The target is antibiotic biosynthesis monooxygenase from Gammaproteobacteria.

Target sequence: MLTIMATLKVKPEYLSEYLLLAKELTRETFGKRKGCLAYSFLQQRDNPTQFVLYEQWDSQDTLNHHIQWLIEKLGPAKPDGFLPQKLMDMYQDGHVNYYRVME

Starting minibinder: GRTLVVSLNAGSLKEVAALLEKEFPGLSAKEIFKKARAELKKRFPDDQVFGLPFKKKNAKGQTVYKVQFLLIYKDKDSDEDDVENLDVTITDN

The two are predicted to dock like this:
Amino acid sequence: MLTIMATLKVKPEYLSEYLLLAKELTRETFGKRKGCLAYSFLQQRDNPTQFVLYEQWDSQDTLNHHIQWLIEKLGPAKPDGFLPQKLMDMYQDGHVNYYRVME
Amino acid sequence: GRTLVVSLNAGSLKEVAALLEKEFPGLSAKEIFKKARAELKKRFPDDQVFGLPFKKKNAKGQTVYKVQFLLIYKDKDSDEDDVENLDVTITDN
Repeated sequence: MLTIMATLKVKPEYLSEYLLLAKELTRETFGKRKGCLAYSFLQQRDNPTQFVLYEQWDSQDTLNHHIQWLIEKLGPAKPDGFLPQKLMDMYQDGHVNYYRVME
Repeated sequence: GRTLVVSLNAGSLKEVAALLEKEFPGLSAKEIFKKARAELKKRFPDDQVFGLPFKKKNAKGQTVYKVQFLLIYKDKDSDEDDVENLDVTITDN
């Protein structure tokens, strides 16, 4: 099981487009995509371009299938990239942290 | 001049970090990131390696190039995948 929190800074000129995309991705992912256990965009209340994306996936394979679906939906990654370049272009900064759930 | 910072969360990545620090003075940011990715794939051929690249300005107006490299491998002793991290940051002074 993968548990992920990504801190993401959206470029101001992309904020309106990003908000619409985040709502659409949430609607199409949580409760819909195979292996998705959590999927939430969190906008910082006092810094509207700052977000956290909280995700849980049951395996690396289901995360990989979700990333492929993102590429089909949003267009290709660069040859050495991972996420759709259209999505990466909206971000000014970011960092992905992986977590182990304590039982 | 330019400044390189390499941060890591695993001892297995120390040799990659050392190589990048040694070669940095002779390479552009793009070349360093390409070399980092190539070295990670060479040393960890069974792992999924991906990078998240960013370009920004810091508070001093300096250009900062950053890539977070993630290695994802399945822990043989558990059902959970394990993740190692190598952060490579270059600041143009």

All structures and binding changes described here are computed predictions, untested by experiment.

What happens in round 1, when the binder receives F54E on strand 2 and Q68W on strand 3?

Result: A large predicted loss. In the parent, F54 rests against target M88, Y91, D93 and G94, while Q68 hydrogen-bonds to the backbone of target V96. The variant cannot be placed reliably. A negative charge near D93 and a bulky ring replacing the amide are both plausible causes.

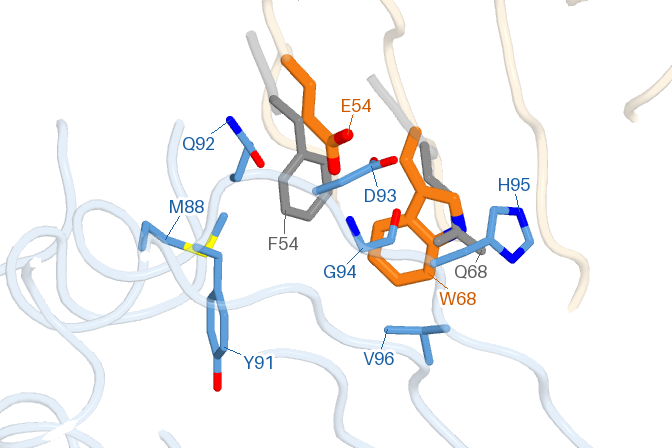
F54E and Q68W overlaid on the parent's pose, with old side chains gray, new ones orange, and target M88 and Y91 through V96 blue. Dashes in these pictures mark polar contacts in a single prediction; the text counts only contacts that most of the models share.

How do F50L and F54Y, both on strand 2, fare in round 2?

Result: The pair ranks far lower than the parent. Binder F50 originally meets target F82, an aromatic pairing that leucine cannot reproduce, and tyrosine adds a hydroxyl at position 54. Without a dependable model of the complex, neither substitution can be singled out.

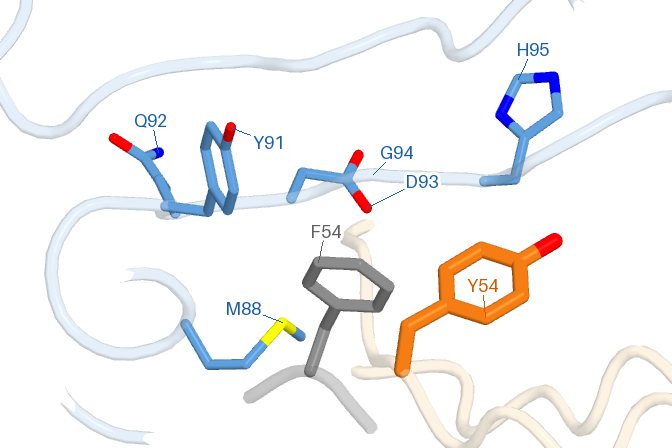
F54Y beside target M88 and Y91 through H95.

What follows from K56Y on strand 2 and E80F on strand 4 in round 3?

Result: They are predicted to impair binding severely. The parent has salt bridges from K56 to target D93 and from E80 to target R100. Uncharged rings can form neither, which may explain why no convincing arrangement emerges.

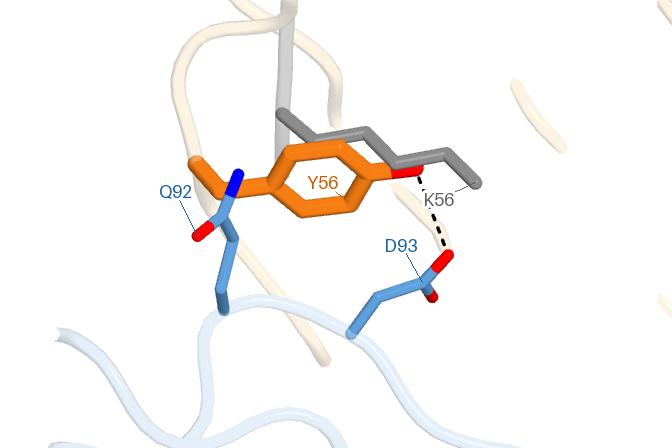
K56Y with target Q92 and D93.

In round 4, what does F54M do alone?

Result: It is computed to be strongly unfavorable. Methionine reaches the same target residues as phenylalanine, so the identity of its neighbors does not explain the loss. A flat, rigid ring probably fills this site better than a flexible chain.

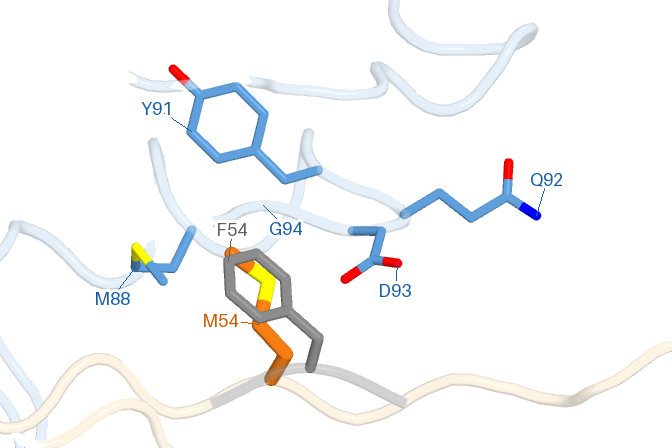
F54M among target M88 and Y91 through G94.

And what of Q68M alone, in round 5?

Result: Affinity is expected to fall sharply. Glutamine lies against target H95 and V96 and hydrogen-bonds to the V96 backbone. Methionine is similar in size but lacks the amide, and the variant's placement is uncertain, suggesting that this bond helps position the binder.

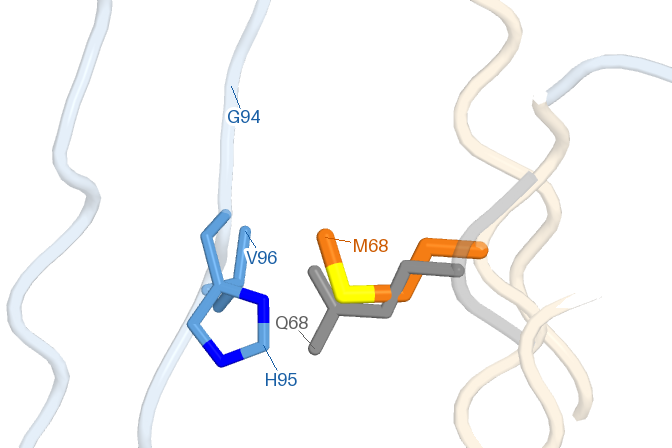
Q68M next to target G94, H95 and V96.

Where does round 6, combining F54Q and E80D, rank?

Result: Far lower, with no trustworthy bound structure. Glutamine removes the ring beside target M88 and Y91, while aspartate keeps its charge but has less reach toward target R100. Round 4 makes the missing ring the likelier cause.

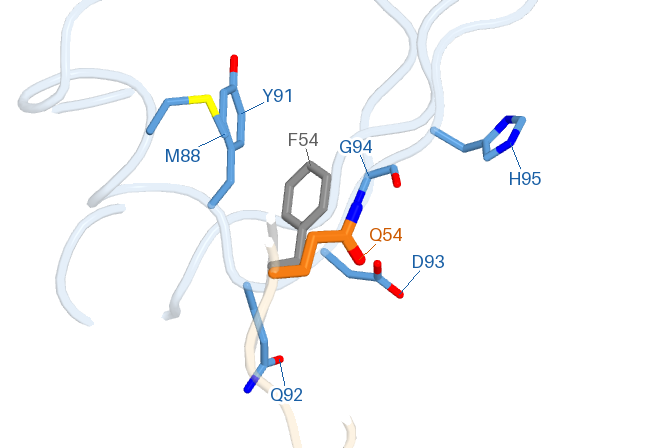
F54Q superimposed on the parent's pose, with target M88 and Y91 through H95.

What does F54Y do by itself in round 7?

Result: It brings a large predicted loss, so the starting design remains the parent. One added hydroxyl leaves the binding mode unresolved, perhaps because the site has no room or hydrogen-bond partner for it. This alone could account for round 2.

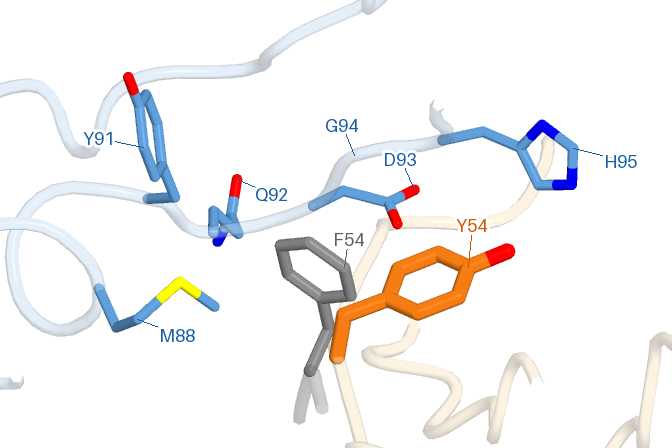
F54Y laid onto the parent's pose near target M88 and Y91 through H95.

How does the binder respond in round 8 to G51A on strand 2 and V67A on strand 3?

Result: A predicted gain, and both substitutions are carried forward. G51 only grazes target F82, A51 brushes target D80 as well, and position 67 makes no lasting contact in either form. Elsewhere, binder F50 reaches target I67, though some contacts are lost, including the salt bridge to target R100. The pair may subtly reshape the sheet, but the contacts give no clear explanation.

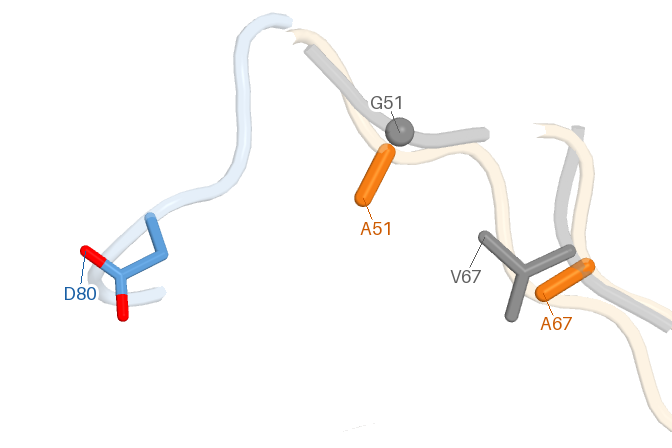
G51A and V67A, shown with target D80.

What is the effect of K56D with E80Q in round 9?

Result: The variant ranks lower than the new parent. D56 hydrogen-bonds to target Q92 but faces target D93 with a like charge instead of a salt bridge, and binder K66 loses its bond to the backbone of target G94. Q80 gains contacts with target M1 and V101, apparently too little to offset the likely repulsion.

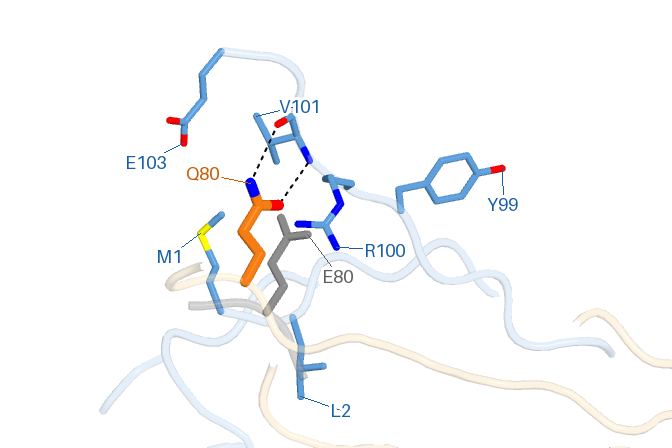
E80Q amid target M1, L2, Y99, R100, V101 and E103.

Round 10 introduces F50W on strand 2; how does it compare?

Result: It is predicted to improve binding and joins the parent. Phenylalanine touches target I67 and F82, and tryptophan keeps both while adding target L63 and Y98. Its larger ring system seems to cover this hydrophobic patch more fully.

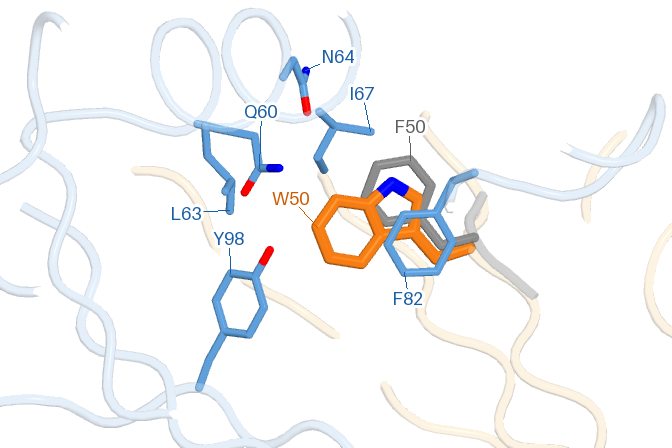
F50W with target Q60, L63, N64, I67, F82 and Y98.

What comes of R37K on helix 2 and L70S on strand 3 in round 11?

Result: Essentially no predicted change, and the parent stays. Position 37 trades contact with target D80 for hydrogen bonds to the target backbone at P79 and G81. Position 70 gives up target V96 and hydrogen-bonds to target Y98. Both sites may be tolerant, or their effects may cancel.

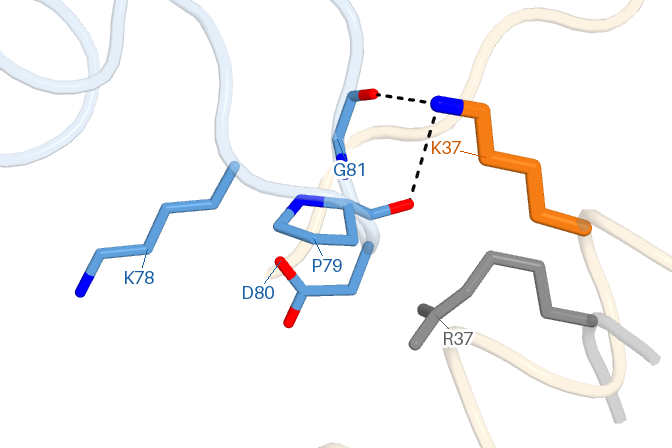
R37K alongside target K78, P79, D80 and G81.

In round 12, what happens when F54Y is paired with K66I on strand 3?

Result: The combination is expected to reduce affinity greatly and yields no reliable complex. Isoleucine cannot make lysine's salt bridge to target D93 or its hydrogen bond to target G94. Since F54Y is already highly unfavorable alone, the cost of K66I remains unknown.

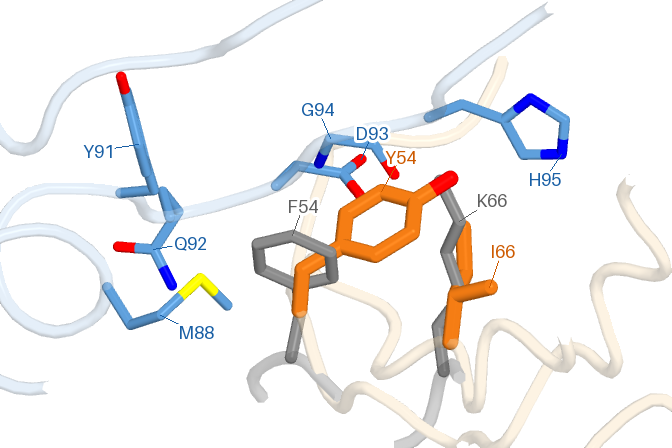
F54Y and K66I overlaid on the parent's pose, with target M88 and Y91 through H95.

How do K41I on helix 2 and L70F on strand 3 perform in round 13?

Result: They rank far lower. Neither residue at position 41 steadily engages the target. F70 keeps leucine's contact with target V96 and adds target Y98, while binder W50 loses Y98 and binder D87 loses its bond to target H95. The new ring may crowd its neighbors, though K41I could also disturb the binder's fold.

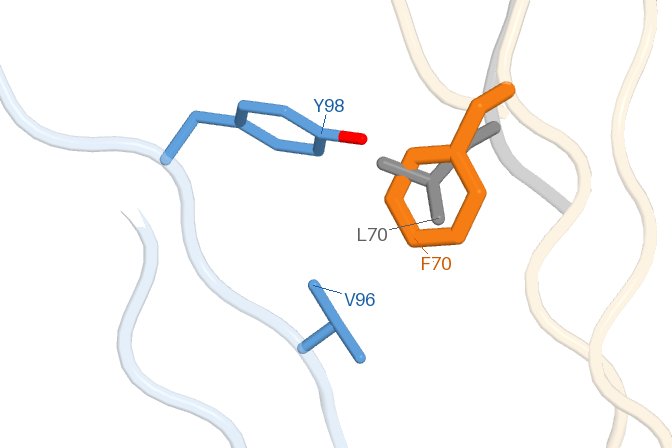
L70F beside target V96 and Y98.

What do L8Y on strand 1 and S78T in a loop bring in round 14?

Result: They are computed to be favorable, and both are kept. Neither position holds a steady target contact before or after. Target Y98 now meets binder L70 instead of W50, but this hardly explains the gain, which may be indirect.

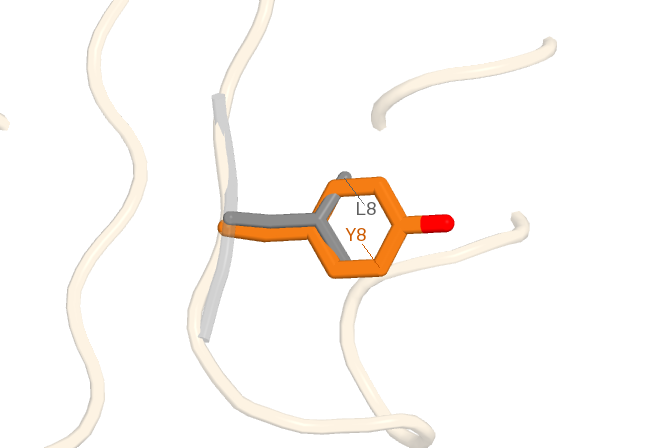
L8Y, with no target residue near enough to be drawn.

Where do W50N on strand 2 and N85E on strand 4 lead in round 15?

Result: To a predicted loss. N50 retains target F82 but loses tryptophan's contacts with target L63 and I67. E85 hydrogen-bonds to target H95, which asparagine only skims, while binder D87 loses its own bond there. Given round 10, reduced hydrophobic coverage is the likelier cause.

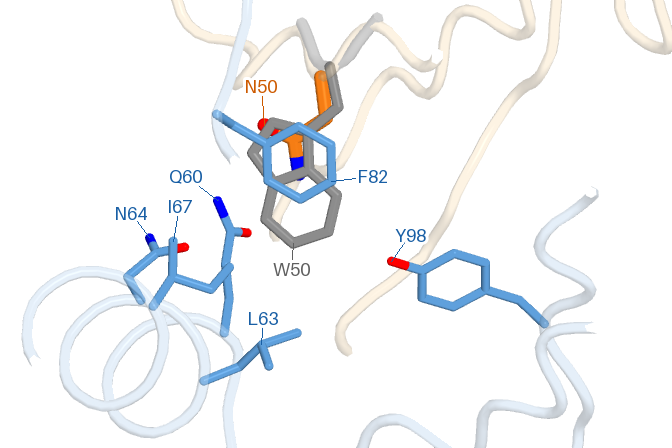
W50N with target Q60, L63, N64, I67, F82 and Y98.

How does round 16, with R37Q on helix 2 and K56R on strand 2, turn out?

Result: It ranks about level with the parent and is not adopted. Q37 preserves the hydrogen bond to the backbone of target D80, and R56 preserves the salt bridge to target D93. Each replacement appears to supply the chemistry its site uses.

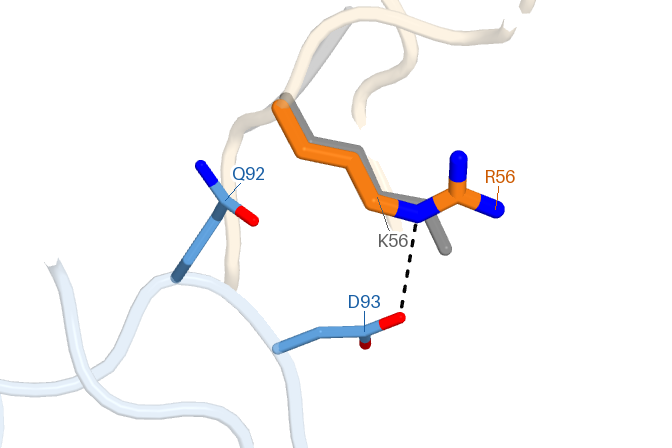
K56R next to target Q92 and D93.

The best design overall comes from round 14. It carries L8Y, F50W, G51A, V67A and S78T, ranks far higher than the start, and has a confidently modelled interface.

Final minibinder: GRTLVVSYNAGSLKEVAALLEKEFPGLSAKEIFKKARAELKKRFPDDQVWALPFKKKNAKGQTVYKAQFLLIYKDKDTDEDDVENLDVTITDN

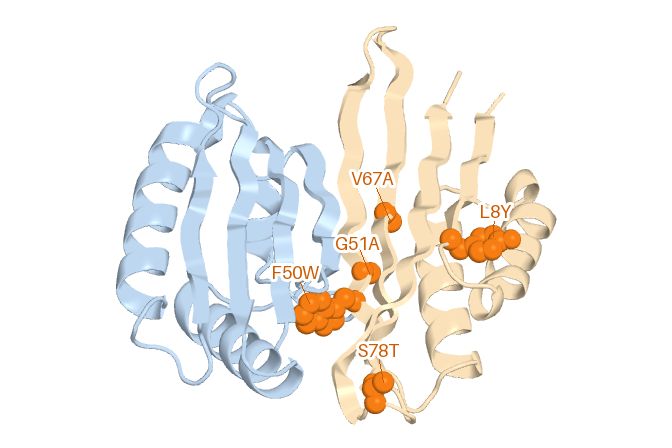
The final complex, with the target pale blue, the binder pale orange, and side chains that differ from the start as orange spheres.

The predictions favor a hydrophobic center on binder strand 2: phenylalanine at 54 against target M88 and Y91, tryptophan at 50 against target L63, I67 and F82, and the unvaried L52 between them. Beside this center, they favor glutamine at 68, bonding to the backbone of target V96, and positive charges facing target D93, with lysine or arginine at 56 and lysine at 66. Binder E80 likewise complements target R100, although none of these charges is tested alone. Binder position 37 seems to accept several hydrogen-bond donors, and position 70 leucine or serine.

The clearest things to avoid are methionine at 68 and replacing F54, even with tyrosine or methionine. With less certainty, because the evidence comes from paired substitutions, the predictions also disfavor a small polar residue at 50, an acidic or aromatic one at 56, and a bulky ring at 70.